# Minibinder substitutions against an Aestuariivivens HEPN domain-containing protein

Target sequence: MKNQSTQLFEKAFKNLTEANKELYRPEEDIIAYSICKNSQMAIMNFLKGYLSKRGVNPDAYKTIDQLFDKCKTLNKNFEKIDLSNLNCTNHEMDSRYCHEVSKINTCFATANNLYAFLKDEKELTS

Starting binder: SEEERERKLERILLKVALRFSQRSFDFLMSIAQAKYLQAQNKARKEFEKKLKEIKEENPDASEDELREKMEKAAEEYFEKFKKQVEEEIKKQ

Computed backbone of the complex, before any changes:
């Protein structure tokens, strides 16, 4: 049986993988909403996974902003992750956010940045 | 129609911009250098500005012409970013 942190990190990686796979489809078949949704889910699940690893109940937090603020109190190095351009940080999920390429790419880039950060900090393994 | 053309251009822009992000992240991960994430964010934002300029400067260009210009810009901006990171590593 895997612990909650490991399950959340695996879910986040699956979300990121799904977003990446969409970019290899023909242009006419790419579903922008899927890339955006999976990127937002990856961000949330990475942050929840970190909280769970540090003994904090992630279910106490509903938005990316709430999750991220808590993560920063536990590890100030999270300040290296730039969330300033994410308009979706203060709600659970916002499909309206997913209508512009720059906003989708901000979500996608943030998800990848968070993965790289957590991997570099050696947090993704037990 | 104009709406149909805009939808097609939006998908081209989406694919090129996100592929640039993907390549630059893959590069950083291949060299285990997460400390360059801020530089990568800057490069991404500069490239997105370039893509917008290409679209605005070429209102009569075909989809294929715009795709070619945007993909060429993606190669140029990625190589610039990669070189900058490699040079910074050499100084260390």
């Amino acid at each position: 049986m895997k612990n909650q942190s490991t399950q959340l990190f695996e879910k986040a990686f699956k979300n990121l993988t799904e977003a990446n796979k969409e970019l290899y489809r023909p242009e006419e078949d790419i579903i922008a909403y899927s890339i955006c949704k999976n990127s937002q889910m990856a961000i949330m699940n990475f942050l929840k996974g970190y909280l769970s690893k540090r003994g904090v109940n992630p279910d106490a937090y509903k938005t990316i902003d709430q999750l991220f603020d808590k993560c920063k109190t536990l590890n100030k190095n999270f300040e290296k992750i730039d969330l300033s351009n994410l308009n979706c940080t203060n709600h659970e999920m916002d499909s309206r956010y997913c209508h512009e390429v720059s906003k989708i790419n901000t979500c996608f880039a943030t998800a990848n940045n968070l993965y790289a950060f957590l991997k570099d900090e050696k947090e993704l393994t037990s | 129609s104009e709406e149909e053309r805009e939808r097609k251009l939006e998908r081209i822009l989406l694919k090129v911009a996100l592929r640039f992000s993907q390549r630059s992240f893959d590069f950083l991960m291949s060299i285990a250098q997460a400390k360059y994430l801020q530089a990568q964010n800057k490069a991404r934002k500069e490239f997105e500005k370039k893509l917008k300029e290409i679209k605005e400067e070429n209102p009569d260009a075909s989809e294929d012409e715009l795709r070619e210009k945007m993909e060429k810009a993606a190669e140029e901006y990625f190589e610039k970013f990669k070189k900058q990171v490699e040079e910074e590593i050499k100084k260390q």

All structures and outcomes here are computed predictions, not experimental measurements.

## The face around target Asn105

Step 1 is S21T. In helix 1, binder Ser21 hydrogen-bonds to target Asn105 and rests against Phe108. Under S21T, the interface is predicted to become stronger, and this design becomes the template. Threonine keeps both contacts and also reaches target Ala109, so its extra methyl probably fills space while preserving the hydroxyl's role.

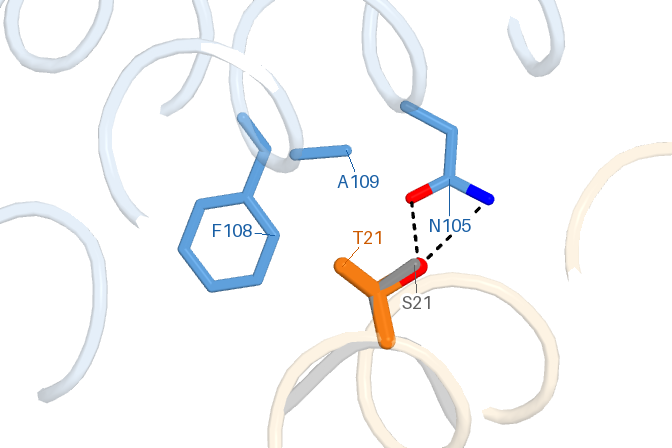
S21T beside target Asn105, Phe108 and Ala109, with the old side chain gray, the new one orange and target residues blue. These views use one predicted model apiece and draw its polar contacts as dashes; the text follows the consensus of the predictions, so the two can differ.

Step 2 tries R44L in helix 2, where binder Arg44 lies along target Asn105 and Ala109 and hydrogen-bonds to Thr106. Should R44L be made, recognition of the target is expected to deteriorate, so the template stays. Leucine only grazes Ala109, apparently lacking the reach and polar tip that this spot needs.

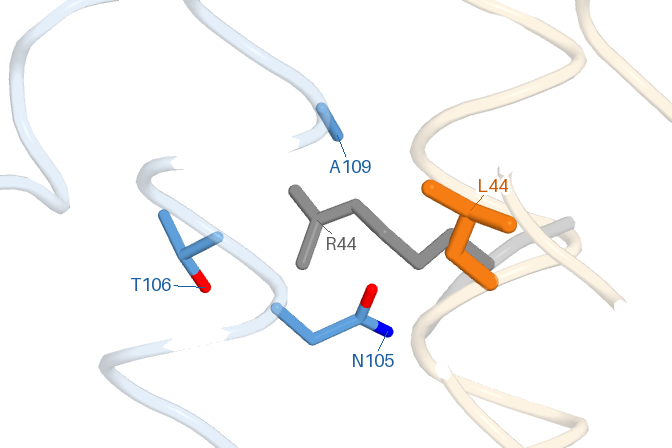
R44L with target Asn105, Thr106 and Ala109.

## The loop and the interface edges

Step 3 combines A34S and Q38N. Binder Ala34, in the loop, sits against target Ala116 and Asp120, while binder Gln38 brushes target Lys80. The binder with both is predicted to outbind the template and replaces it. Ser34 adds a hydrogen bond to Asp120, Asn38 still only brushes Lys80, and binder Gln22 gains a bond to target Asn20. A hydroxyl suits a neighboring carboxylate, but neither substitution is tested alone.

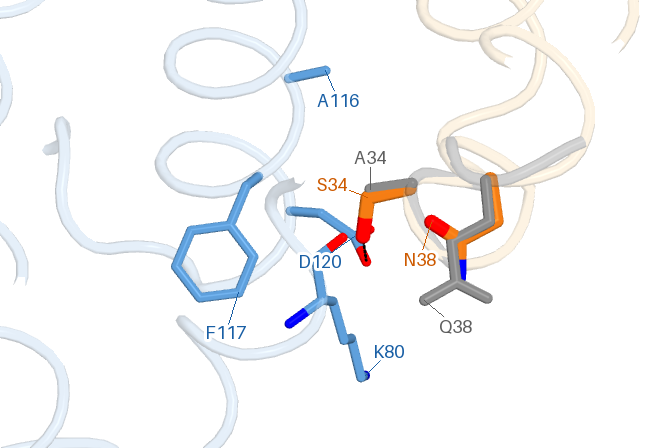
A34S and Q38N with target Lys80, Ala116, Phe117 and Asp120.

Step 4 pairs L13A with R67D. Binder Leu13 covers target Val101, and binder Arg67, in helix 3, forms a salt bridge with target Glu27. The model flags this pair as probably much looser than the template, and it is dropped. Neither new residue keeps a stable contact, and the binder repositions. Lost hydrophobic cover and an acid replacing Glu27's partner could both contribute.

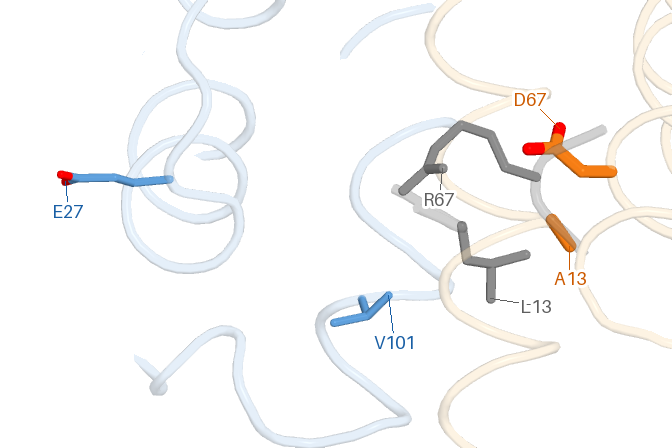
R67D and L13A with target Glu27 and Val101.

Step 5 brings K35H and L37N. Binder Lys35, in the loop, has no lasting target contact, and binder Leu37, in helix 2, leans on target Asn113. With this variant, binding is expected to increase relative to the template, and both substitutions are carried forward. Asn37 stays against Asn113 and hydrogen-bonds to the backbone of target Lys80, a residue His35 lightly touches. That bond, impossible for a leucine side chain, may outweigh the one binder Asn41 loses to Asn113, though the credit cannot be divided.

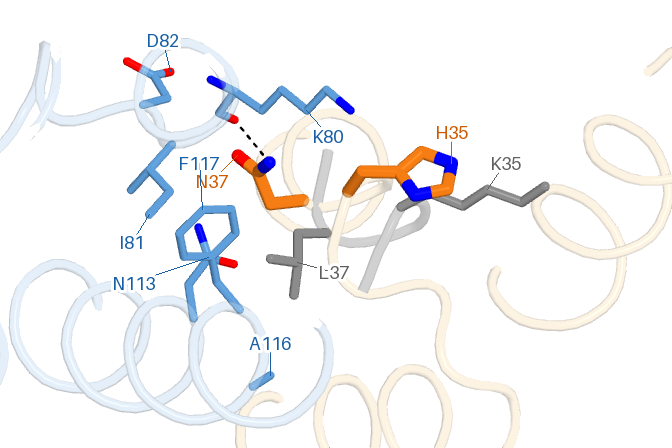
L37N and K35H with target Lys80, Ile81, Asp82, Asn113, Ala116 and Phe117.

Step 6, Q33H, changes a binder loop residue that just skims target Asp120. In the model, Q33H appears to impair binding and is not kept. Histidine skims Asp120 too, so the contacts do not explain the result.

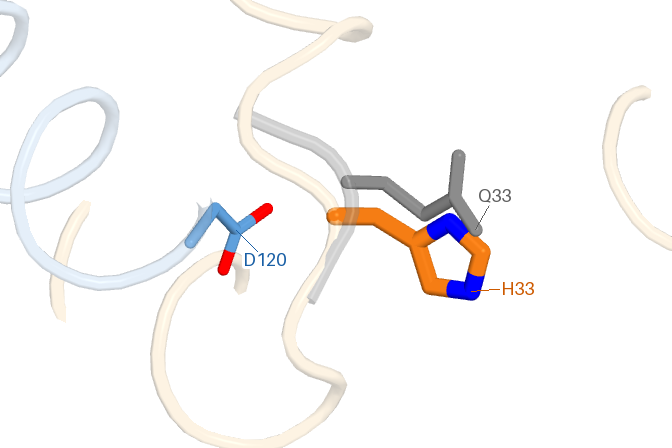
Q33H next to target Asp120.

## Helix 1 around target Val101

Step 7 joins L14Y and A17M. Binder Leu14 nestles among target Ala32, Val101 and Ile104, and binder Ala17 lightly meets target Val101 and Asn105. Under these substitutions, the predicted interface becomes much weaker, and the template stands. Tyr14 lies against target Val101 and Ser102, Met17 only grazes Asn105, and the binder settles differently, losing its Lys15 contacts with target Arg25 and Ile30. The added bulk probably does not fit.

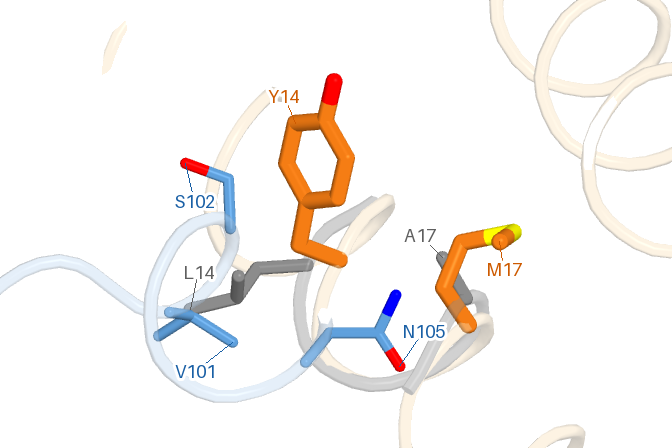
L14Y and A17M with target Val101, Ser102 and Asn105, the old binder overlaid on the new pose.

Step 8 makes I12L and A17T. Binder Ile12 brushes target Glu27, and Ala17 sits just off target Val101 and Asn105. Should both be made, recognition is predicted to deteriorate sharply, so neither is adopted. Leu12 still brushes Glu27, while Thr17 presses on Val101 and Asn105. Binder Lys15, Ser34 and Asn37 each lose a hydrogen bond, suggesting that the closer contact disturbs the fit elsewhere.

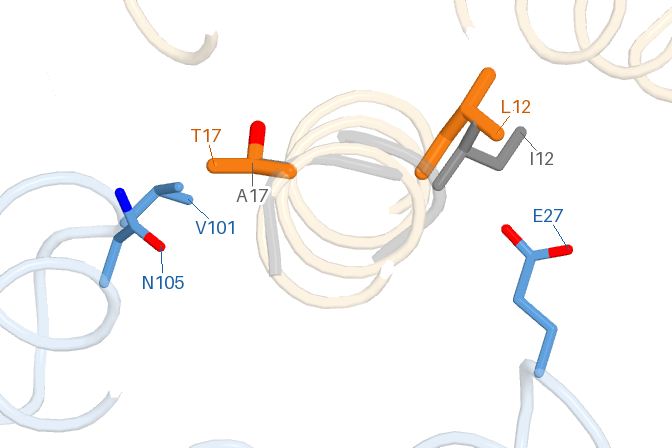
A17T and I12L with target Glu27, Val101 and Asn105.

Step 9 tests A17W with R19D, replacing the same binder alanine and an arginine that lies against target Leu23 and Tyr24. This binder is predicted to underperform the template by a wide margin and is discarded. It cannot be placed reliably on the target, so crowding by tryptophan and the loss of arginine's reach are only possible causes.

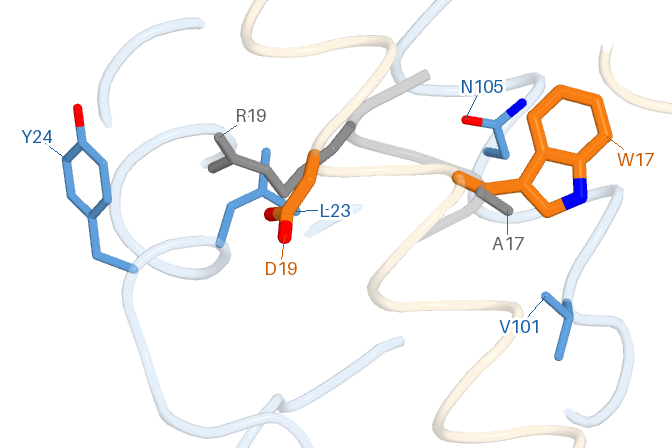
A17W and R19D with target Leu23, Tyr24, Val101 and Asn105.

Step 10 couples L14Q and N37D. Binder Leu14 occupies the patch formed by target Ala32, Val101 and Ile104, while binder Asn37 touches target Asn113 and bonds to the Lys80 backbone. The pair is flagged as probably far looser in the model, and the template remains. Gln14 keeps Val101 and bonds to the backbone of target His99, but leaves Ala32 and Ile104. Asp37 bonds to Asn113 instead of Lys80. Glutamine likely suits the hydrophobic patch poorly, and aspartate cannot donate a hydrogen bond as asparagine does.

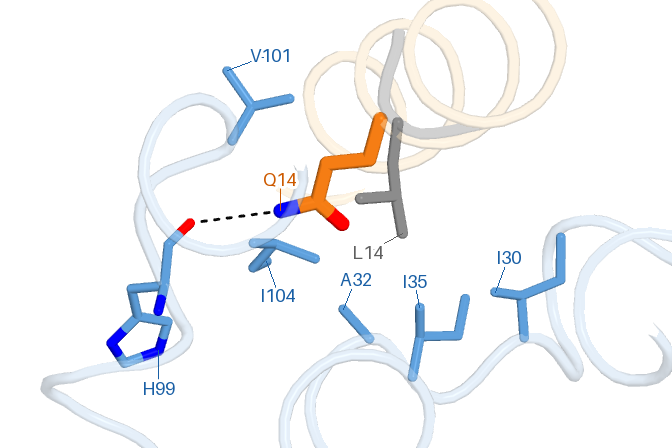
L14Q with target Ile30, Ala32, Ile35, His99, Val101 and Ile104.

Step 11 introduces A17L and A32H. Binder Ala17 grazes target Val101 and Asn105, and binder Ala32, in the loop, grazes target Asp120. Binding is expected to fall well below the template's, so the variant is set aside. Leu17 meets Asn105, His32 has no stable contact, and binder Arg19 and Gln22 lose interactions with target Tyr24. Crowding at position 17 is again plausible.

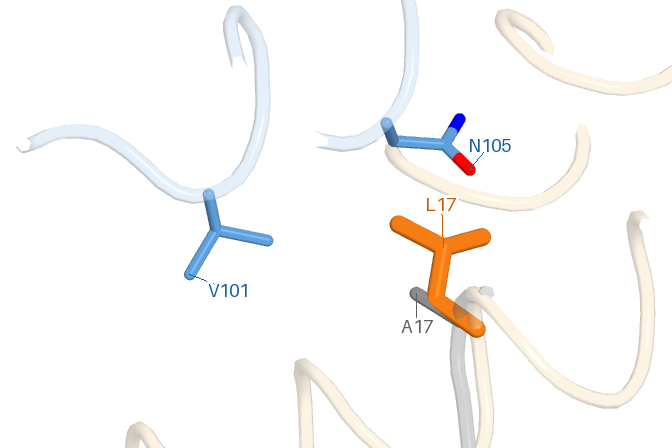
A17L with target Val101 and Asn105.

Step 12 makes A17V alone, at that same light contact with target Val101 and Asn105. A17V appears to impair predicted binding, and alanine stays. Valine touches both more fully, but binder Leu14 loses target Ala32, binder Arg19 loses target Tyr24, and binder Asn37 loses its backbone partner. Even modest bulk seems to unseat the helix, which fits every larger residue tried here.

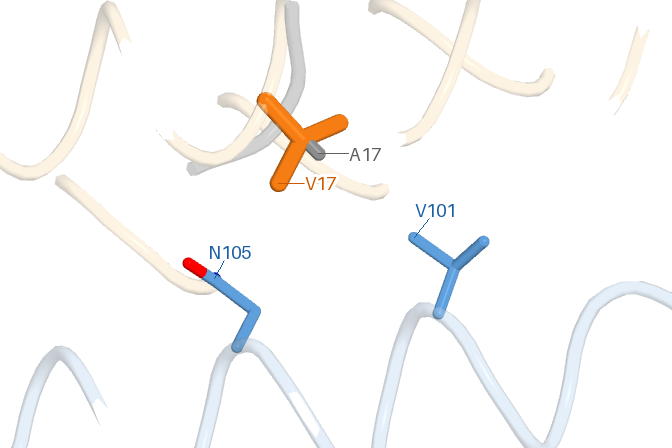
A17V with target Val101 and Asn105.

## Along helix 1 and its neighbors

Step 13 combines L18V and E48R. Binder Leu18 sits among target Leu23, Ile35, Asn105 and Phe108. Binder Glu48, in helix 2, touches target Ser102 and hydrogen-bonds to Asn105. Under this pair, the modelled interface becomes much weaker, and the template holds. The shorter Val18 no longer reaches Ile35, and Arg48 keeps Ser102 but loses the Asn105 bond. Either loss could matter.

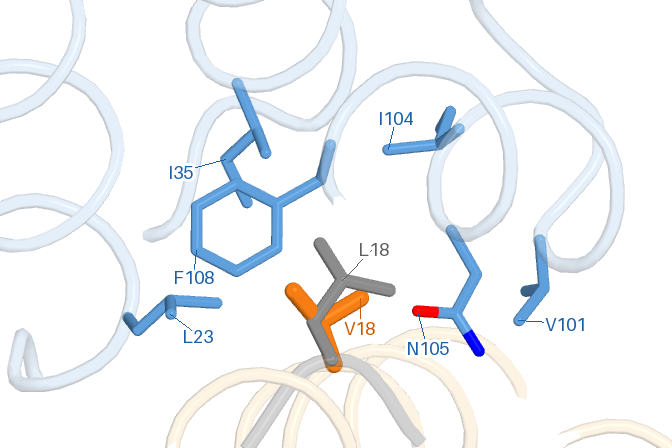
L18V with target Leu23, Ile35, Val101, Ile104, Asn105 and Phe108.

Step 14, R19A, trims the binder arginine lying against target Leu23 and Tyr24. Should it be made, predicted recognition deteriorates, so Arg19 is retained. Alanine only skims Leu23, suggesting that arginine's long side chain supplies useful packing.

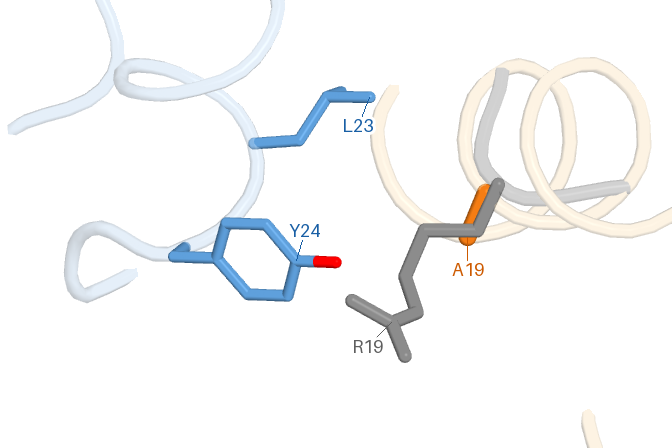
R19A with target Leu23 and Tyr24.

Step 15 is S34E. Binder Ser34 touches target Ala116 and bonds to Asp120 through both backbone and side chain. The binder with S34E is predicted to fall far short of the template and is not kept. Glutamate still touches Ala116, but loses those bonds and brings a negative charge close to Asp120, making repulsion a likely cause.

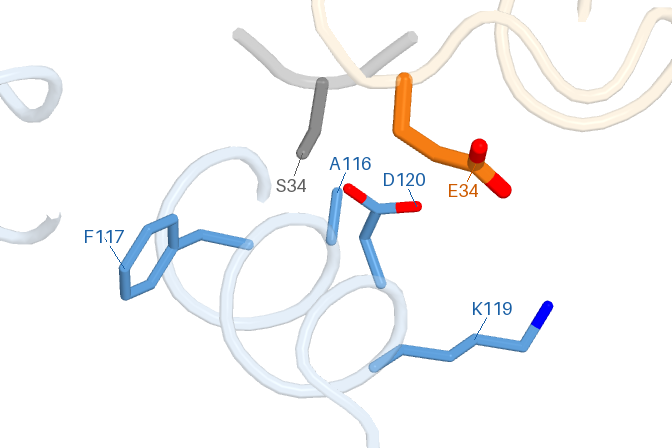
S34E with target Ala116, Phe117, Lys119 and Asp120.

Step 16 pairs K15D and R44T. Binder Lys15 bonds to the backbone of target Arg25 and lies against Ile30, while binder Arg44 runs along target Asn105 and Ala109. The model flags the pair as probably much looser, leaving the template unchanged. No dependable bound arrangement emerges. Both replacements are shorter and lack the positive charge, but their effects cannot be separated.

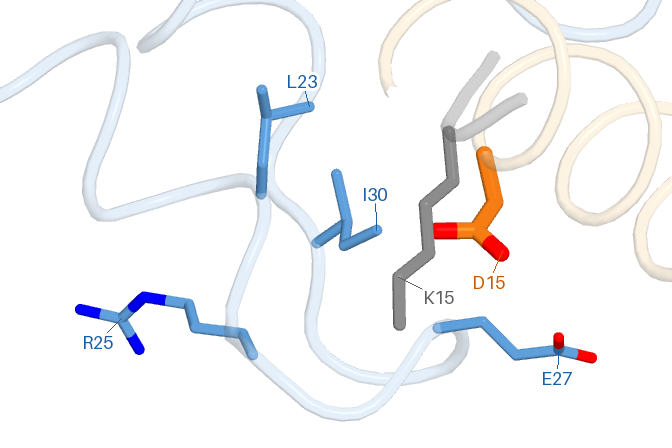
K15D with target Leu23, Arg25, Glu27 and Ile30.

Step 17 tries F25Y with E48K. Binder Phe25 covers target Ala109, Asn112 and Asn113, and binder Glu48 touches target Ser102 and bonds to Asn105. Binding is expected to decrease greatly relative to the template, so both are dropped. Tyr25 keeps the same neighbors, while Lys48 bonds to Ser102 instead of Asn105. As with E48R, a positive residue loses the Asn105 bond, which casts suspicion on position 48 without proving it responsible.

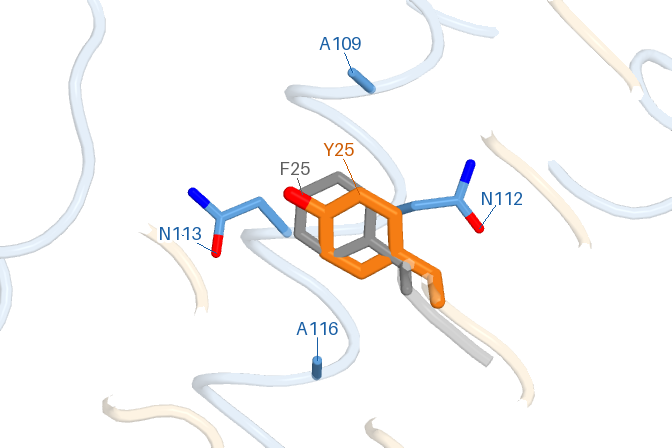
F25Y with target Ala109, Asn112, Asn113 and Ala116.

## The resulting complex

The best design comes from step 5 and carries S21T, A34S, K35H, L37N and Q38N. It is predicted to bind far better than the starting binder, with a confidently modelled interface.

Final binder: SEEERERKLERILLKVALRFTQRSFDFLMSIAQSHYNNAQNKARKEFEKKLKEIKEENPDASEDELREKMEKAAEEYFEKFKKQVEEEIKKQ

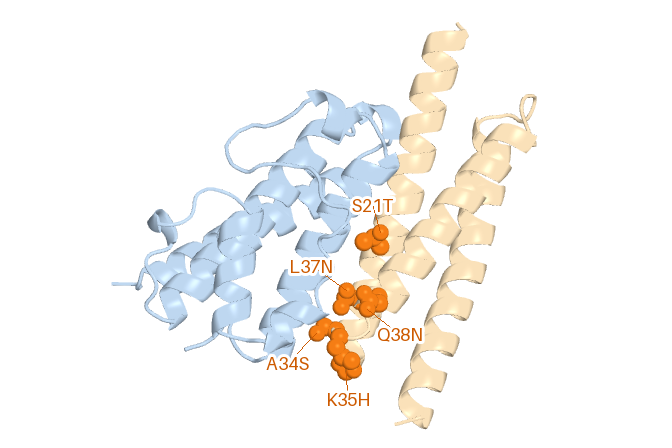
The whole final complex, with the target pale blue, the binder pale orange and side chains that differ from the start as orange spheres.

## What this target wants

The predictions favor a closely seated helix 1, with binder Leu13, Leu14 and Leu18 covering the hydrophobic surface around target Val101 and Phe108, and binder Phe25 over target Ala109. Binder position 17 is best left as alanine, and position 21 prefers threonine to serine beside target Asn105.

Around this core, they favor long side chains at binder Lys15, Arg19 and Arg44, an acidic Glu48 bonding to target Asn105, and Arg67 opposite target Glu27. Near the loop, small hydrogen-bond donors look best: binder Ser34 for target Asp120, and binder Asn37 for the target Lys80 backbone.

The predictions disfavor bulk at binder position 17, an acid at 34, histidine at 33, and shortening Arg19 or Arg44. Preferences at 13, 14, 15, 18, 25, 37, 48 and 67 are less certain, because they rest on paired substitutions.